The target is a bacterial plasmid stabilization system protein.

Target sequence: MGERRVRWTETARRDLDAIVNSIAEDSVENALAVLERLRERAESLQVAAGRGRVVPELRGLDVLQYREVIEQPWRIVYRIEADHVLVMAVRDGRRELRSLLLERLVRS

Starting binder sequence: MVKVKKIYDPDGEIRRLSVDNGDNSLILVRLSDDLFQVVIGNKFRYVDEEEFDEEMSEALDIVKEAYKNEDIEEEEEYIEEQ

A model of the two together, with the target as the first chain:
């Protein structure tokens, strides 16, 4: 059970861009620092990816494959795959997450 | 005057390259093997590795030309893991 490479969906990359571009309106250096913080938190999932809690909003719906780790105020939502960890979303923890994740991740 | 800043990760690879010639500003950030950013002015855009490598190569050519013209200010920094 070795390390898993961390990969990002296109939508998760767009989430990251939106966050850092909003900050960059005031300070590019602050945006770069936030970018690095989020990268570091996500990359820490290379080992012990099971340490994140199941996303509570999805656990209540019996959807258990998505987990999260926190880099305040952001929630990094991911899924553990056989050979990698896939980051699915990066969201402000104060915003509604359930409907967004259902739209992006669960199809009927 | 071309102002250049290079930030190296512990492995000696460039994690960030900043190039500023007074008129334009470019920052290239290698965040991981799967996450790369190009910053022009104050706009961040993710790119894939192929596009990042092309942008890096072009940026380093600009730096090389600035060295040849002795029209460069350079700063280097090394990131240490904690």

All structures and outcomes described here come from computational predictions, and none has been measured in an experiment.

Round 1 makes Q37L/Y46Q in the starting binder, and the pair is predicted to be tolerated, with little difference in binding. On the binder's fourth strand, Q37 hydrogen-bonds to target D17 and rests against target L35, whereas leucine only grazes L35. On the fifth strand, Q46 gives up the tyrosine's hydrogen bond to target E10, but bonds to D17 and the backbone of target R13. The gains and losses may roughly cancel. The starting design remains the running best.

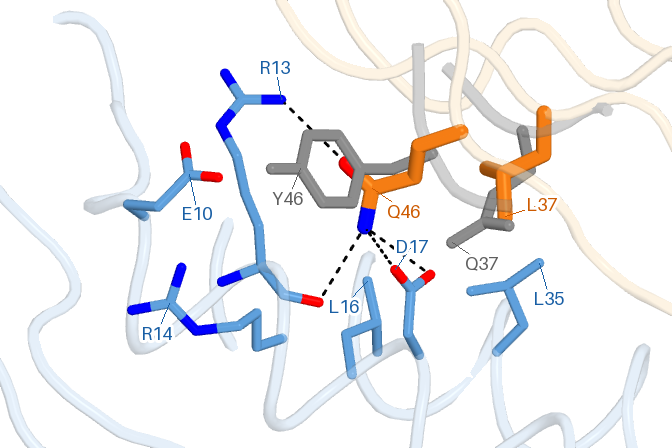
Q37L/Y46Q near target E10, R13, D17 and L35, with old side chains in gray, new ones in orange and target residues in blue. Dashes in these pictures mark polar contacts in a single prediction; the discussion ignores those that don't recur across predictions.

Round 2 tries R15V/S32A, and predicted binding is much weaker. Binder R15, on the second strand, forms a salt bridge with target E36, though it also lies near the like charge of target R39. Loop residue S32 only brushes target E43. The variant cannot be placed reliably on the target. Valine cannot make the salt bridge, which may contribute, and both changes are dropped.

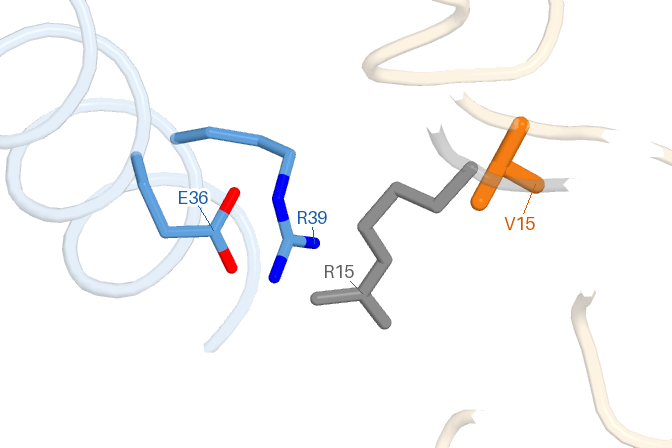
R15V beside target E36 and R39.

In round 3, F44L/R45Q is predicted to be severely damaging and yields no dependable complex. Binder F44, on the fifth strand, covers a hydrophobic patch of target V20, A24, V28, A31, L32 and L35, while its backbone hydrogen-bonds to target N21. Its neighbor R45 hardly reaches target D17. A leucine may be too small to cover the patch as the ring does.

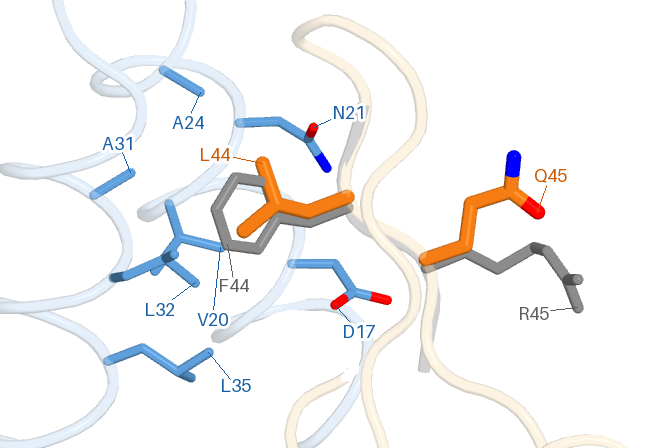
F44L/R45Q with target D17, V20, N21, A24, A31, L32 and L35.

Round 4, K43R/F44H, is expected to hurt binding badly. Binder K43 has only a marginal contact with target N21, and arginine keeps its charge. Histidine retains a ring at position 44, but a smaller, polar one that is probably a poor match for the hydrophobic patch. The variant's position on the target is uncertain.

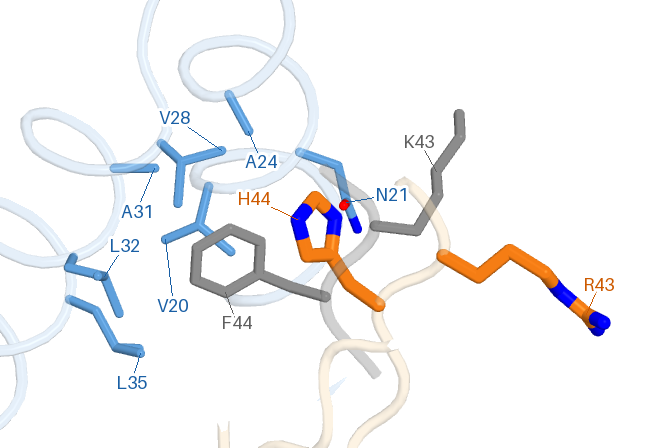
K43R/F44H, laid onto the earlier design's pose, with target V20, N21, A24, V28 and L32.

Round 5 combines D34V/K43W/R45L, which is predicted to weaken binding sharply. Binder loop residue D34 makes a salt bridge and a backbone hydrogen bond with target R13, bonds to the backbone of target W8 and touches target R7. Valine has no carboxylate for such polar pairing. K43 and R45 are peripheral, so D34V is the natural suspect, but with no reliable complex the effects cannot be separated.

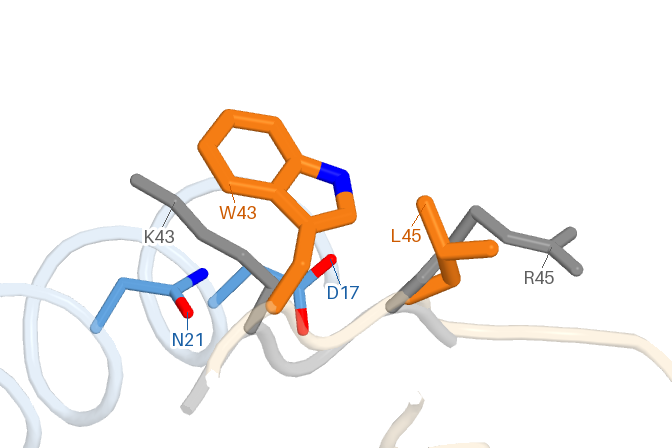
K43W/R45L, laid onto the earlier design's pose, near target D17 and N21.

With G41D/N42L/F44M in round 6, predicted binding is far weaker, and no convincing arrangement emerges. Binder G41 and N42 lie in the loop before the fifth strand and skim the target around V28. Flexible methionine may cover the hydrophobic patch less well than a flat ring. Glycine and asparagine also suit tight turns, so replacing them could strain the loop.

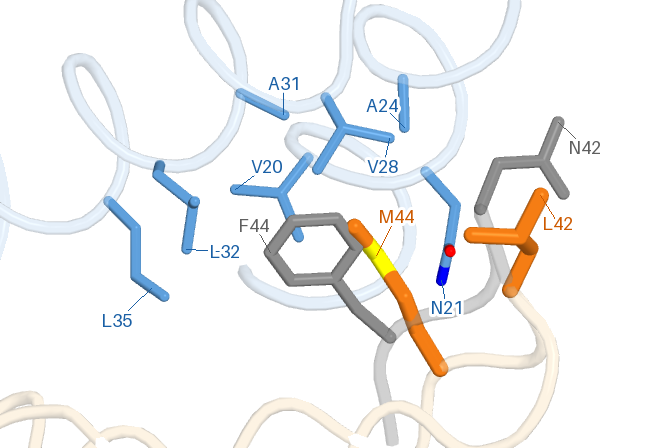
N42L/F44M, laid onto the earlier design's pose, with target V20, N21, A24, V28 and L32.

Round 7 introduces L31H/Y46F, and the pair is predicted to be highly damaging. Binder loop residue L31 lies against target L35 and R39, where histidine would bring polarity to a largely nonpolar contact. Phenylalanine lacks the hydroxyl with which Y46 can bond to target E10, although round 1 loses that bond at no net cost. This points tentatively to L31H, but there is no trustworthy complex to inspect.

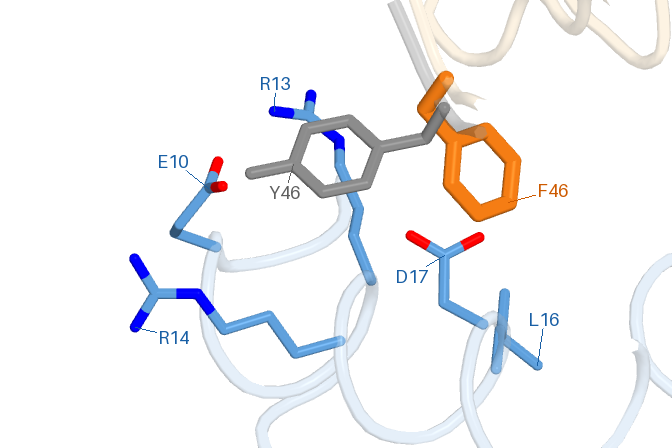
Y46F near target E10, R13, L16 and D17.

Round 8, V29I/F44I, is predicted to weaken binding greatly. Binder V29, on the third strand, makes only slight contact with target L32. Isoleucine keeps position 44 hydrophobic, yet the binder finds no well-defined placement, suggesting that size and shape also matter on this patch. The starting design is still the running best.

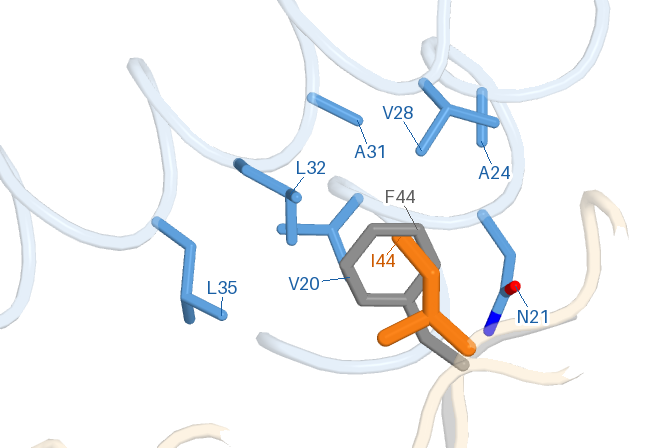
F44I facing target V20, A24, V28, A31, L32 and L35.

Round 9 makes L31F/L35N in the binder loop, and predicted binding is stronger. F31 keeps the leucine's contacts with target L35 and R39 and extends to target W8, L16 and L38. Binder N35 retains only target R13, losing W8 and L16. Elsewhere, binder V29 gains contact with target L35, and binder D34 loses its bond to the W8 backbone. The larger ring plausibly fills hydrophobic space well enough to outweigh the losses. Both changes enter the running best.

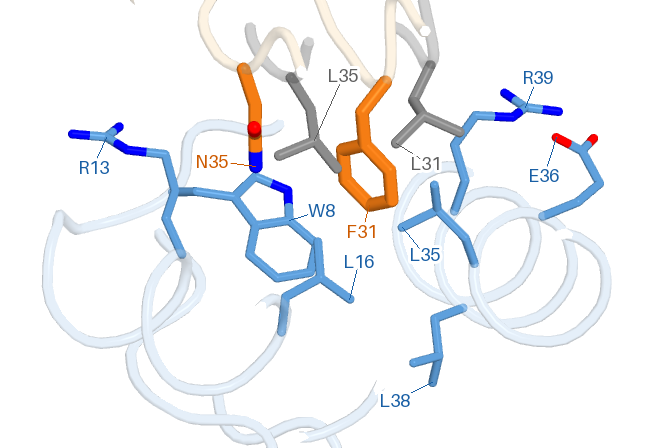
L31F/L35N among target W8, R13, L16, L35, L38 and R39.

In round 10, S25I/N42R/Y46Q is expected to hurt binding substantially. Binder position 25, on the third strand, has no persistent target contact before or after. Where N42 rests on target A24, R42 bonds to that residue's backbone and leans on target V28. Q46 bonds to the backbone of target R13 but lacks the tyrosine's contacts with target E10 and D17, and binder Q37 also loses its bond to D17. These shifts do not clearly account for so large a drop, and the changes are discarded.

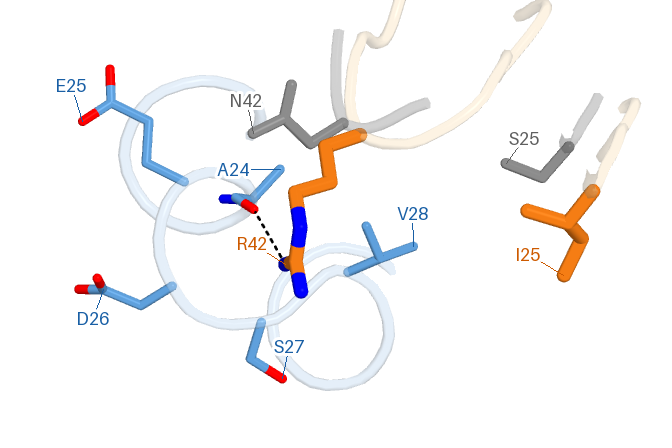
S25I/N42R near target A24, E25, D26, S27 and V28.

Round 11 tests N35I/N42R/Y46Q, which is predicted to strengthen binding, and this becomes the running best. Binder I35 keeps the contact with target R13 and adds target W8, offering a nonpolar surface to the indole ring. R42 and Q46 make the same backbone bonds as in round 10, and binder Q37 again loses its bond to target D17. Since the two variants differ only at positions 25 and 35, the reversal presumably reflects a benefit from I35, a cost from I25, or both.

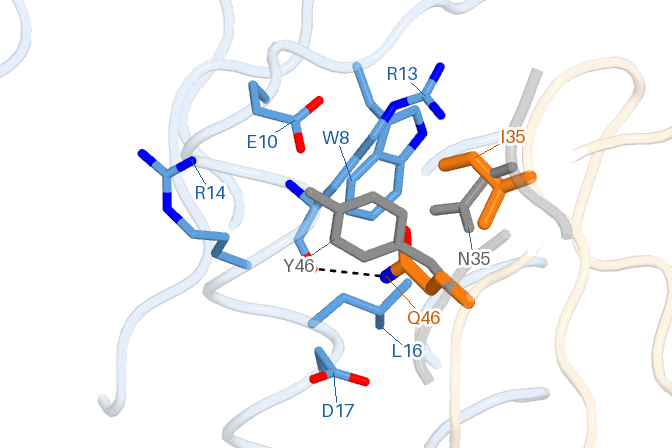
N35I/Y46Q with target W8, E10, R13 and D17.

Round 12, R15Q/I35T/Q37R, is predicted to be very damaging and leaves the binder without a reliable placement. In the running best, binder R15 lies along target R39 despite their shared charge, I35 meets target W8 and R13, and Q37 touches target L35. Threonine offers W8 less nonpolar surface, and arginine would put a charge beside the target's leucine. Any of these changes could contribute.

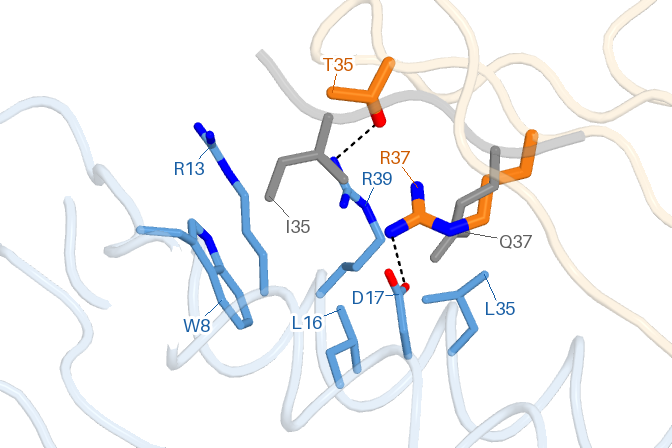
I35T/Q37R near target W8, R13, L16, D17, L35 and R39.

Round 13 brings R42H/F44S, and predicted binding is much weaker. Binder H42 reproduces the arginine's contacts with target A24 and V28. S44 keeps the backbone bond to target N21 but loses all of the ring's hydrophobic contacts, and binder Q37 parts from target L35. The uncovered patch is the likely cause, which suggests that the backbone bond cannot stand in for the side chain.

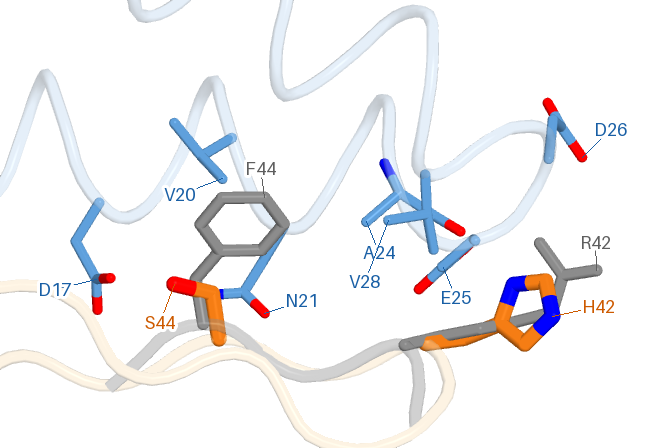
R42H/F44S with target V20, N21, A24 and V28.

In round 14, I35Q/V39F is predicted to weaken binding. Binder Q35 still touches target R13 but loses W8. On the fourth strand, V39 scarcely reaches target V28, whereas F39 spreads over target V20, V28, A31 and L32. Binder F44 in turn leaves A24, A31 and L32 and shifts toward target D17 and L35. The two rings appear to compete for one patch, so the added bulk may only replace existing contacts. Neither change is kept.

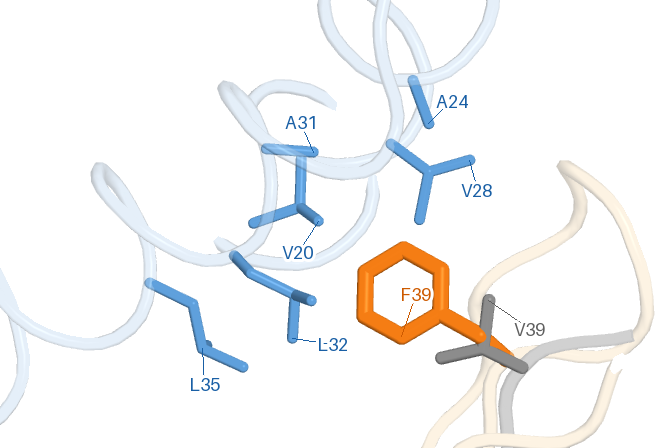
V39F against target V20, A24, V28, A31, L32 and L35.

Round 15 makes L28V/Q37Y, and the pair is predicted to be advantageous. Binder Y37 keeps the glutamine's contact with target L35, extends over target L16, D17 and V20, and hydrogen-bonds to D17. Binder F31 also firms up against target L38. Tyrosine seems suited to this spot, with a ring for the hydrophobic residues and a hydroxyl for the nearby acid. Position 28, on the binder's third strand, stays out of lasting contact with the target, though an effect through the fold is possible. Both changes join the running best.

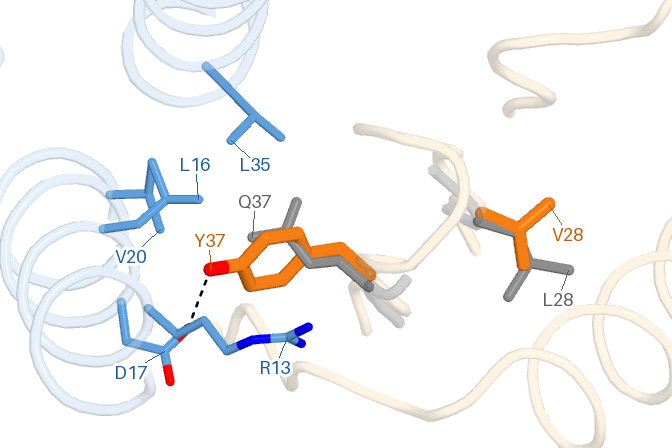
L28V/Q37Y with target R13, L16, D17, V20 and L35.

Round 16, Y37V/F44H, is expected to hurt binding severely, and no credible complex forms. Valine is probably too short to span target L16, V20 and L35, and its side chain cannot bond to target D17. Histidine again brings polarity to the patch under binder F44. Two neighboring aromatic contacts are altered together, so their separate costs are unknown.

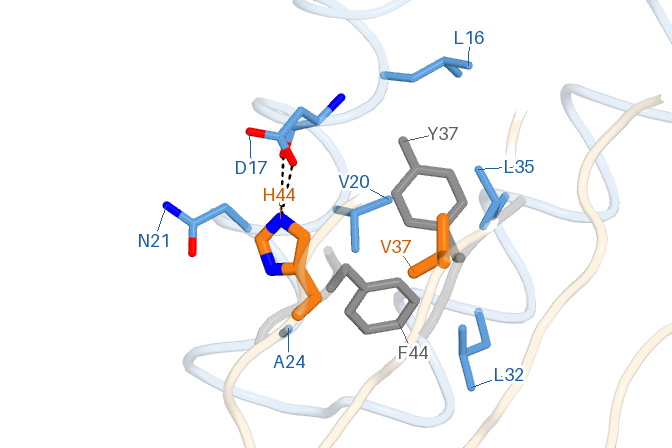
Y37V/F44H near target L16, D17, V20, A24, L32 and L35.

With F44I/Q46I in round 17, predicted binding is far weaker. Binder I44 holds target V20, A24 and the backbone bond to N21, but falls short of V28, A31 and L32. In the running best, binder Q46 hydrogen-bonds to target R13 and D17, while I46 merely lies against them. Binder Y37 also loses D17, and binder D34 loses a salt bridge with target R5. Reduced hydrophobic coverage and lost polar bonds probably both contribute.

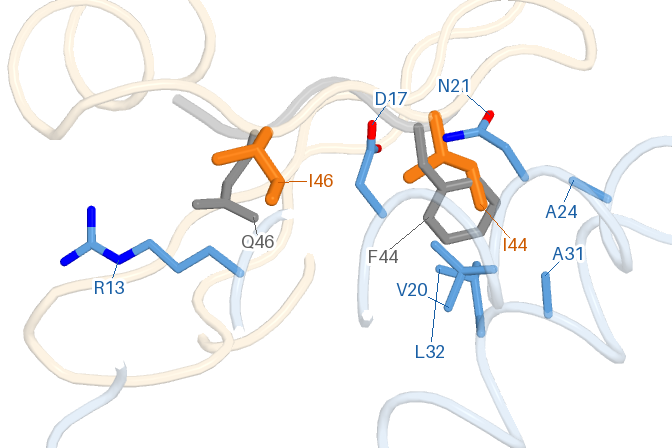
F44I/Q46I with target R13, D17, V20, N21, A24, A31 and L32.

The best design overall comes from round 15 and carries L28V/L31F/L35I/Q37Y/N42R/Y46Q. Its predicted binding is far stronger than that of the start, and its interface is modelled with confidence.

Final binder sequence: MVKVKKIYDPDGEIRRLSVDNGDNSLIVVRFSDDIFYVVIGRKFRQVDEEEFDEEMSEALDIVKEAYKNEDIEEEEEYIEEQ

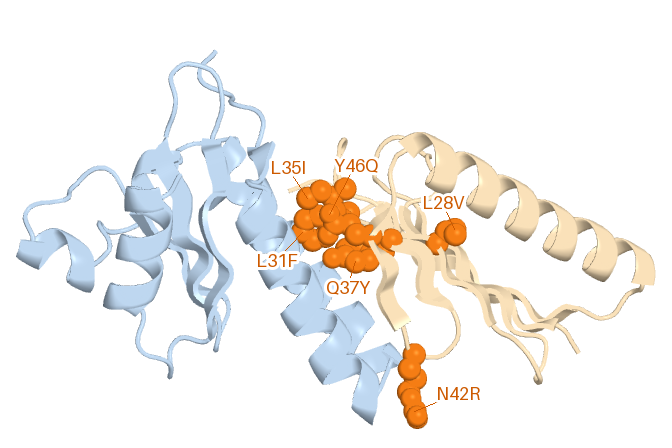
The whole final complex, with the target in pale blue, the binder in pale orange and side chains that differ from the start as orange spheres.

The predictions favor a binder that covers the target's hydrophobic helical surface with well-spaced aromatic side chains. Binder F44 spans target V20, A24, V28, A31 and L32, and every variant replacing it is predicted to bind far more weakly. Binder F31 reaches target W8, L16, L35, L38 and R39, with nonpolar I35 also meeting W8. Binder Y37 lies between the two phenylalanines, covering target L16, V20 and L35 while bonding to D17.

Around this core, the favored design pairs binder D33 and D34 with target R5 and uses Q46 to hydrogen-bond to target R13 and D17. Binder R42 lies against target V28, R15 against target R39, and R16 and I27 against target L32. The predictions argue against smaller or polar residues at binder position 44, histidine at 31, valine or arginine at 37, removing the acid at 34, and a ring at 39 that crowds F44. Every round combines changes, so these preferences are inferences rather than isolated effects.